# Side-chain swaps in a minibinder against a CHC2-type zinc finger protein

The target is a zinc finger CHC2-type domain-containing protein from Eubacteriales.

Target sequence: MEASKVIRKVHMDCPLCDKKHDVEERKRLASITIKGDKVDYEEHFFYCINADEEEREFETGAMANENLLNARNAYRVLHGLLTSEY

Starting binder sequence: DREFAERLLRYARMLFSPYPIPEAMEYAFSFAIEAGERFDPDDPELARRLRRRAEEVKRRLEEAAARYTGSSERRQARALIIVLRHLIELAREQ

In silico complex, binder last:
């Protein structure tokens, strides 16, 4: 189950509906496995309210990089918490 | 009037630059850049050629996308498929 929250609106040319409009930037908690550990991280994506309900999300290349960095940072924090606890 | 070609190039750059693109989508990305640079609404022979290529690229991408397991790859592939559909529609109007 994925719950997402709108962070802001960005006025841009939308690749999903081919219209310039205010596209929602949203975030949600996502999970990925890194070196055998399940890591929860904040994932960002754009959401087009004009597209078909099942196909409203997209990521830019820059956003995909931010998501990767967020996942890696979450992994590093998990390791730090585990080591600091002993 | 001719702004679609510029939007198509912008969409391709937005979705993929500067990071690694799955091999199956590299073909679609390269085509989208090339089509955006070459599109001329006053050249119906070029439009017909681009339409045919766009339909083939879209078919190949749809086949590849059905095999993706990552949510990011599926989103990128779906968006590019939609962009290619817009190019096909534009080329048909010429």
């Amino acid at each position: 189950m994925e719950a997402s929250k709108v962070i802001r609106k960005v006025h841009m040319d939308c690749p999903l509906c081919d219209k310039k409009h205010d596209v929602e930037e949203r975030k949600r908690l996502a999970s990925i496995t890194i070196k055998g550990d399940k890591v929860d991280y904040e994932e960002h994506f754009f959401y087009c309210i004009n597209a078909d309900e099942e196909e409203r999300e997209f990521e830019t290349g820059a956003m995909a990089n931010e998501n990767l960095l967020n996942a890696r940072n979450a992994y590093r924090v998990l390791h730090g918490l585990l080591t600091s606890e002993y | 009037d001719r702004e679609f070609a510029e939007r198509l190039l912008r969409y391709a750059r937005m979705l993929f630059s500067p990071y690694p693109i799955p091999e199956a989508m590299e073909y679609a990305f390269s085509f989208a850049i090339e089509a955006g640079e070459r599109f001329d609404p006053d050249d119906p022979e070029l439009a017909r050629r681009l339409r045919r290529r766009a339909e083939e690229v879209k078919r190949r991408l749809e086949e590849a996308a059905a095999r993706y397991t990552g949510s990011s790859e599926r989103r990128q592939a779906r968006a590019l498929i939609i962009v290619l559909r817009h190019l096909i529609e534009l080329a048909r109007e010429q």

All structures and binding outcomes here are computed predictions, not measurements.

1. Y11R, compared with the starting design, is predicted to preserve affinity for the target. In binder helix 1, Y11 lies against target D13, C14, P15 and D18, hydrogen bonding to D18 and the C14 backbone. Arginine still meets P15 and D18 and bonds to the P15 backbone. That may offset losses nearby, where binder R10 releases target D13 and binder M14 leaves target M12 and T60. The swap is not kept.

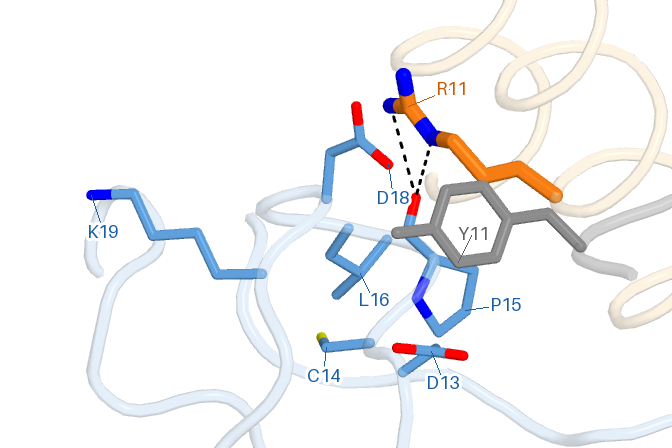
Y11R, with the old side chain in gray, the new one in orange, and target residues including D13, C14, P15 and D18 in blue. Only one of the repeated predictions is pictured each time, with dashes for its possible hydrogen bonds; the text follows the consensus of the predictions, so the two can differ.

2. With R75L in the binder, the modelled complex is far less stable. R75, in helix 4, forms salt bridges with target E43, E57 and E59, despite the like charge of target R28 nearby. Leucine cannot pair with these acids, which probably explains the loss, although this candidate has no reliable pose to inspect. R75 stays.

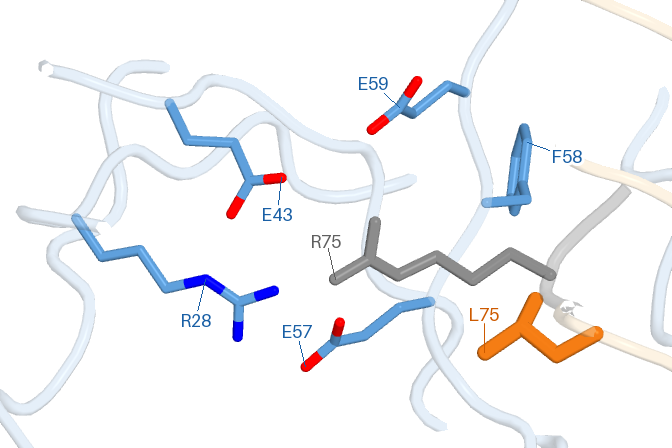
R75L beside target R28, E43, E57, F58 and E59.

3. F4R in the binder is expected to raise affinity greatly. F4, in helix 1, rests its nonpolar ring against target D18, whereas arginine forms a salt bridge with it. Binder H86 also gains a hydrogen bond to the backbone of target L16. Giving the carboxylate a partner of opposite charge is the likely benefit, and this candidate becomes the best design so far.

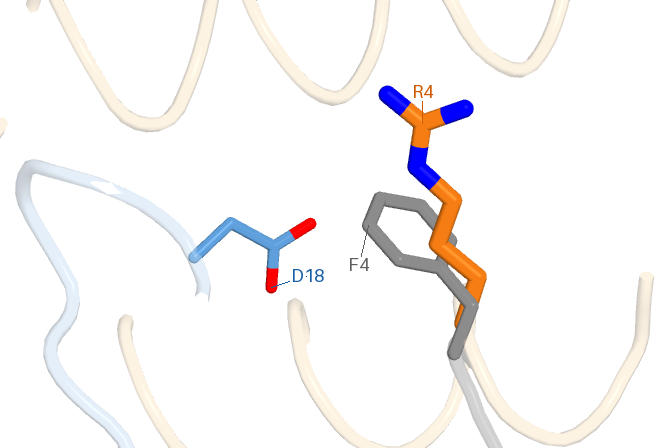
F4R beside target D18.

4. F16K, compared with the best design so far, is predicted to enhance affinity. Either side chain at this loop position only grazes target G61, so the gain seems indirect. Binder L15, P18 and Y19 come to rest against target F58, G61 and A64, respectively, while binder Q76 loses contact with target E59. Lysine may let the loop settle closer to the target helix. The swap is carried forward with F4R.

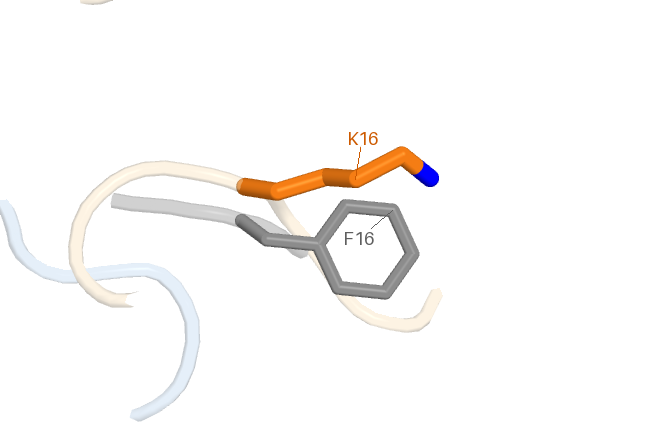
F16K, with no target residue close enough to be drawn.

5. If the binder acquires R10P, the complex is predicted to be much less stable. R10, in helix 1, forms a salt bridge with target D13. Proline makes no lasting contact, and the binder shifts on the target. Candidate 1 loses the same bridge without penalty, so the likelier cause is proline's disruption of the helix backbone. R10 is retained.

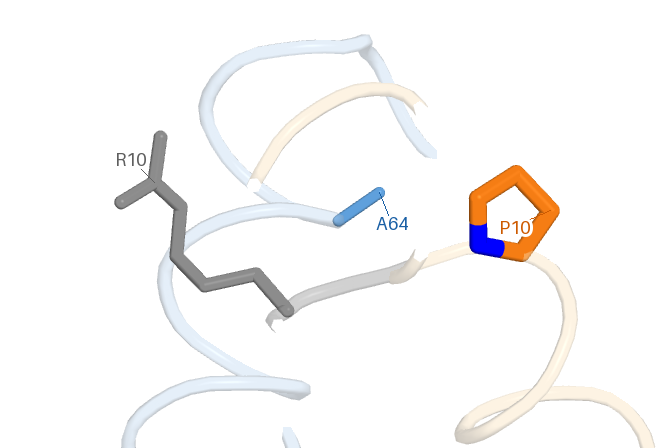
R10P, with the old binder laid onto the new pose and target A64 drawn.

6. Y11N is expected to leave affinity about intact. Asparagine keeps only the tyrosine's contact with target P15. Binder R4 also loses its salt bridge to target D18, and binder H86 its bond to the target P15 backbone. In possible compensation, binder R7 presses against target D18 and bonds to its backbone, while binder R78 bonds to the backbone of target E54. The swap is set aside.

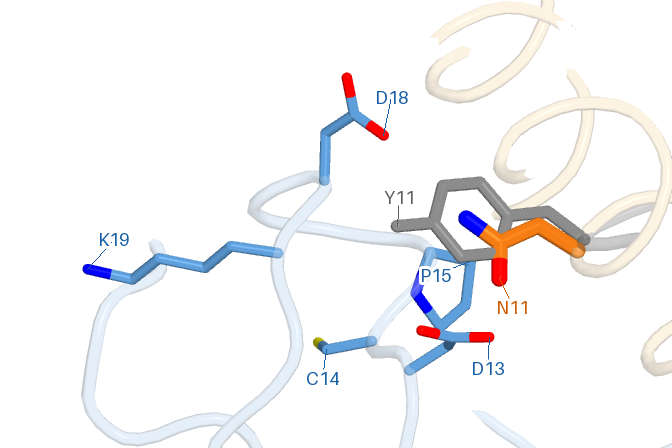
Y11N among target D13, C14, P15, D18 and K19.

7. H86M is predicted to preserve the affinity of the best design so far. From helix 4, H86 hydrogen bonds to the backbone of target P15 and L16 and touches target D18. Methionine retains only the D18 contact, and the salt bridge from binder R4 to D18 also disappears. The contacts do not explain why these losses cost so little. H86 stays.

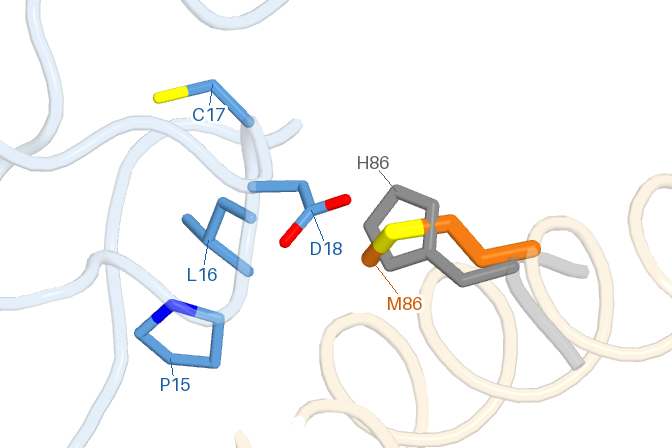
H86M beside target P15, L16, C17 and D18.

8. With R78G, the modelled complex is about as stable as before. R78, in helix 4, leans on target E55 without forming a salt bridge, and glycine scarcely reaches it. This contact appears to contribute little despite the opposite charges. The swap is not kept.

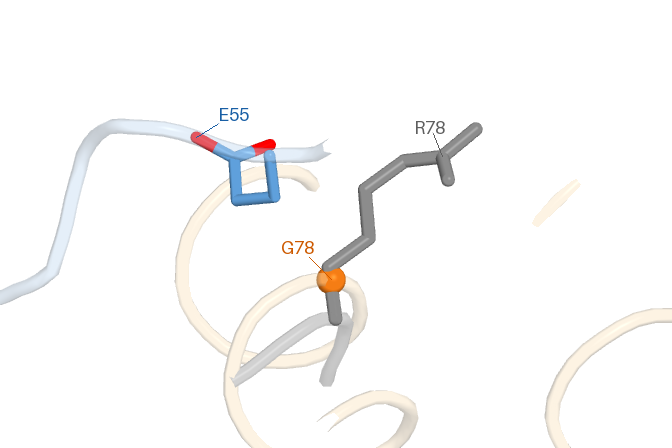
R78G beside target E55.

9. Y11F in the binder is expected to leave affinity essentially unchanged. Phenylalanine covers the same target residues, D13, C14, P15 and D18, but loses the hydrogen bonds to C14 and D18. Because the swap removes only the hydroxyl, it suggests that those bonds add little net stability. The design retains Y11.

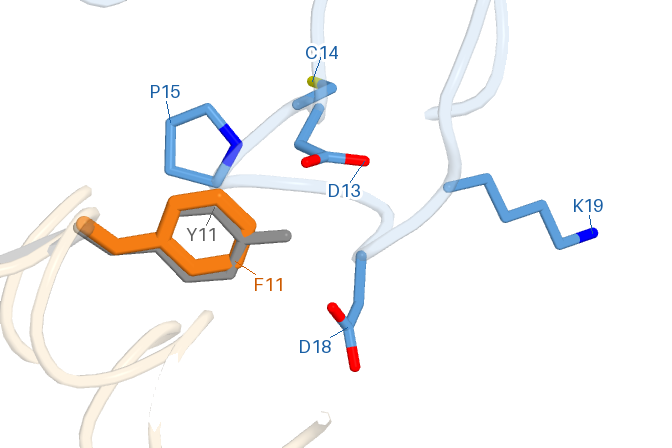
Y11F among target D13, C14, P15, D18 and K19.

10. Y19F, set against the best design so far, is predicted to maintain affinity. Both rings reach from the binder loop to lie along A64, N65 and L68 of the target helix, so the hydroxyl seems dispensable here too. Y19 stays.

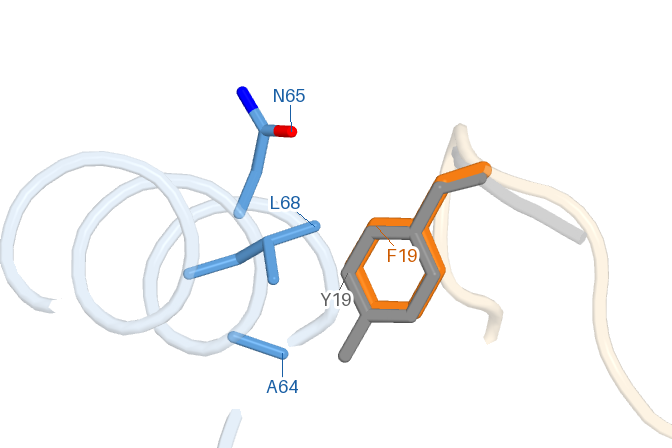
Y19F beside target A64, N65 and L68.

11. Should the binder acquire M14I, the computed stability of the complex changes little. M14, in helix 1, fits against target M12, P15 and T60, and its backbone hydrogen bonds to that of target G61. Isoleucine loses the packing but holds the backbone bond, which may be the more important interaction. The swap is not adopted.

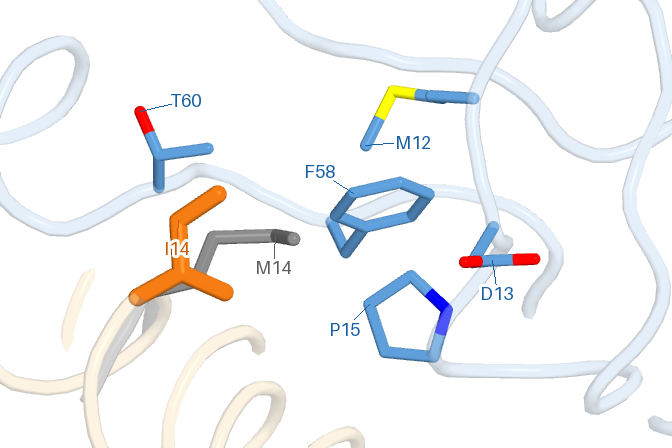
M14I among target M12, D13, P15, F58 and T60.

12. S72W is expected to lower affinity for the target. S72, in helix 4, hydrogen bonds to target E59. Tryptophan also bonds to E59 and lies against it, while binder Q76 gains contact with E59 and a bond to its backbone. These added contacts do not account for the decline, though a bulky ring may crowd the acid or shield it from water. S72 stays.

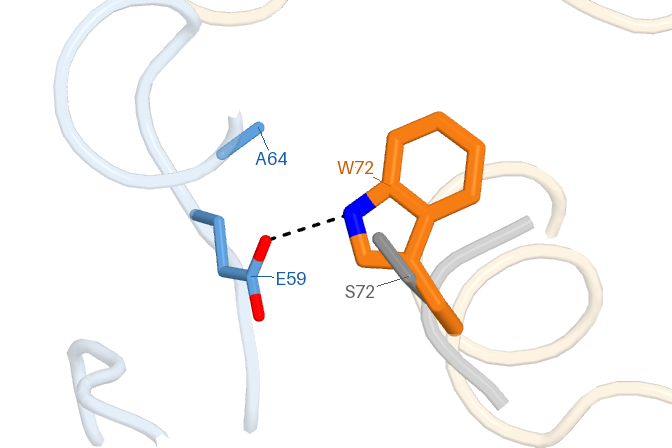
S72W near target E59 and A64.

13. Y19N is predicted to preserve affinity relative to the best design so far. In place of a ring spanning target A64, N65 and L68, asparagine hydrogen bonds to N65 and touches L68. Binder Q76 also meets target E59. The exchange of packing for a polar contact appears roughly even, and it is not carried forward.

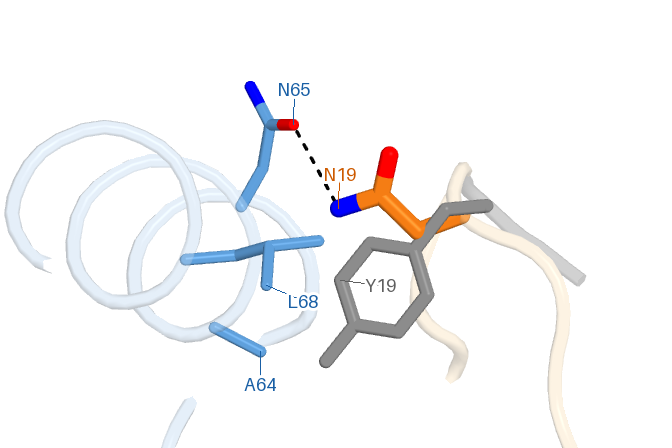
Y19N beside target A64, N65 and L68.

14. With Y19G, the complex is predicted to remain about as stable. Glycine gives up the tyrosine's contacts with target A64, N65 and L68 and makes no persistent ones of its own. Together with the phenylalanine and asparagine variants, this suggests that the side chain contributes little. Y19 again remains.

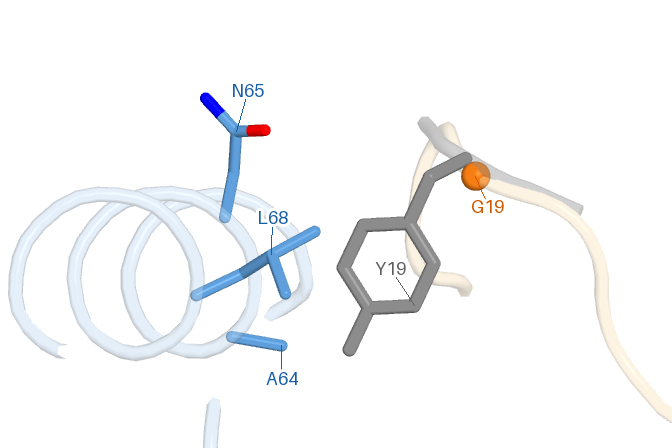
Y19G near target A64, N65 and L68.

15. R78H in the binder is expected to leave affinity much as it is. Histidine keeps the contact with target E55 and adds a hydrogen bond to its backbone, while binder L15 parts from target F58. As with glycine, position 78 seems to have little influence. The swap is set aside.

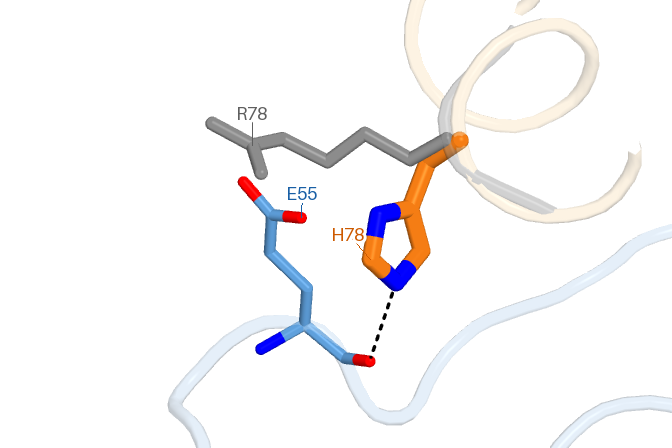
R78H beside target E55.

16. S17P, compared with the best design so far, is predicted to enhance affinity. In the binder loop, serine only brushes target G61 and A64, and proline only G61. Elsewhere, binder Q76 now rests against target E59 and hydrogen bonds to it. Proline restricts the backbone and may hold the loop in a shape suited to binding. The swap joins F4R and F16K.

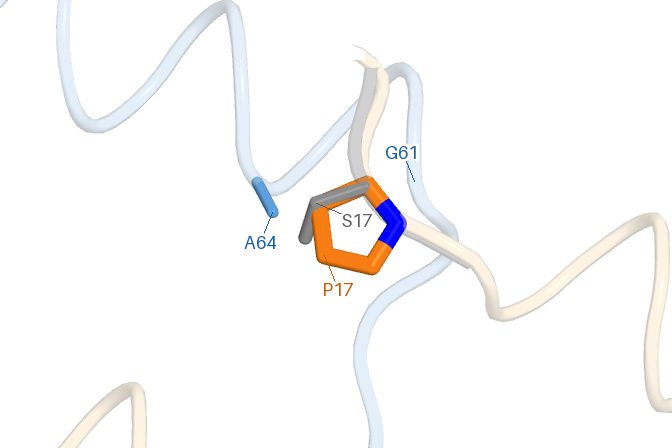
S17P near target G61 and A64.

17. When M14I is made in the design carrying P17, the modelled complex is about as stable as before. Isoleucine loses methionine's contacts with target M12 and P15, but this time keeps target T60 along with the backbone bond to target G61. Methionine's longer reach again seems optional, though M14 stays.

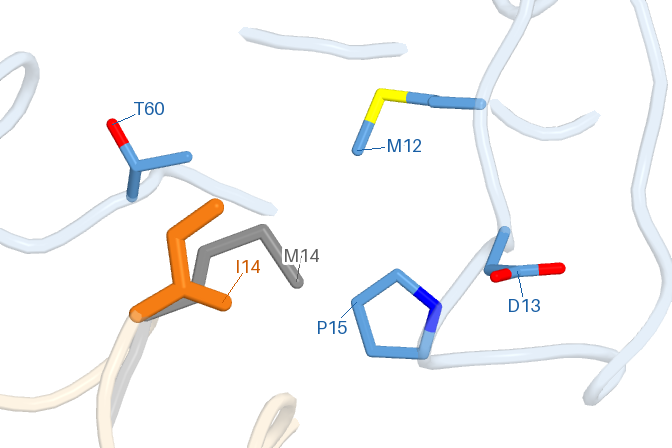
M14I among target M12, D13, P15 and T60.

18. Y19F, also made alongside P17, is expected to leave affinity about intact. The ring still lies along target A64, N65 and L68. Target E59 loses its bond and contact with binder Q76 but gains packing from binder R75, possibly an even trade. The swap is not kept.

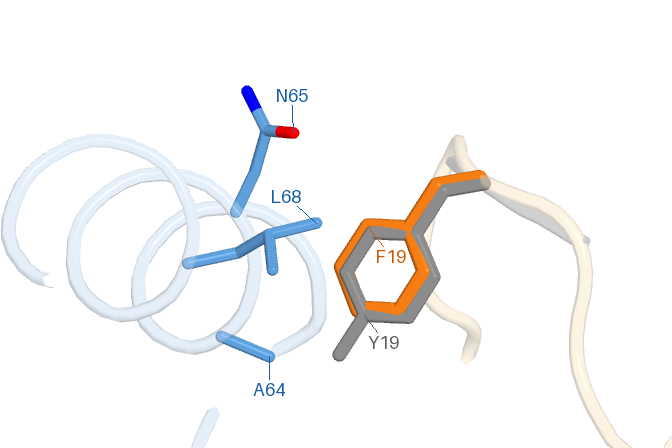
Y19F against target A64, N65 and L68.

19. K16Y is predicted to preserve the affinity of the best design so far. Like lysine, tyrosine only skims target G61, and binder Q76 loses its hydrogen bond to target E59. The gain from F16K therefore need not reflect a requirement for positive charge: tyrosine may be polar enough, or P17 may already set the loop's shape. K16 stays.

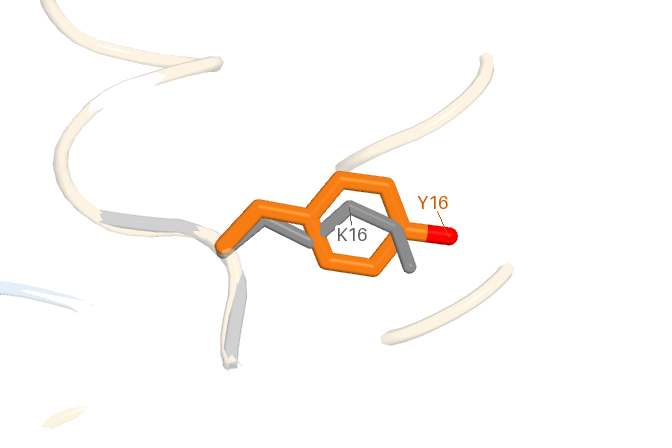
K16Y, with no target residue near enough to be shown.

The best design overall is candidate 16, which carries F4R, F16K and S17P. It is predicted to bind far better than the starting design, and its interface is modelled with confidence.

Final binder sequence: DRERAERLLRYARMLKPPYPIPEAMEYAFSFAIEAGERFDPDDPELARRLRRRAEEVKRRLEEAAARYTGSSERRQARALIIVLRHLIELAREQ

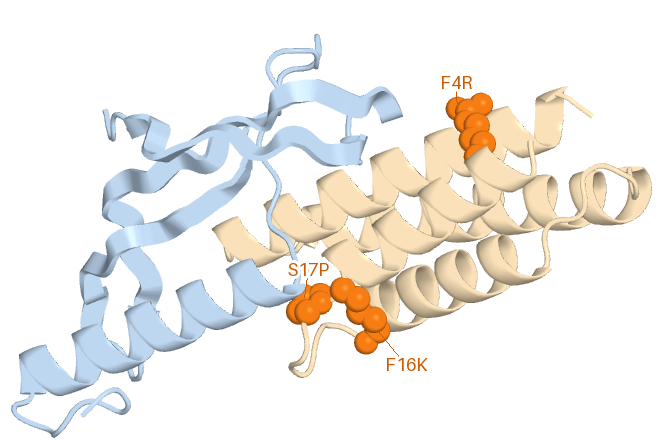
The whole final complex, with the target in pale blue, the binder in pale orange and the side chains that differ from the start as orange spheres.

The predictions favor a binder that meets this target's acids with arginine. Binder R75 engages target E43, E57 and E59, binder R4 and R7 pair with target D18, and binder R10 pairs with target D13. Arginine does far better than the nonpolar alternatives tried at positions 4 and 75. In the binder loop, the favored residues are lysine at 16 and proline at 17, which probably act through loop shape; with that proline present, tyrosine serves about as well at 16.

Binder positions 11 and 14 cover the surface around target P15 but allow some variety. Every variant at 11 keeps contact with P15, and both residues at 14 keep the backbone bond to target G61. Binder positions 19, 78 and 86 tolerate all the swaps tried. The predictions argue against leucine in place of R75, proline within helix 1 at position 10, and bulky tryptophan in place of the small, polar S72.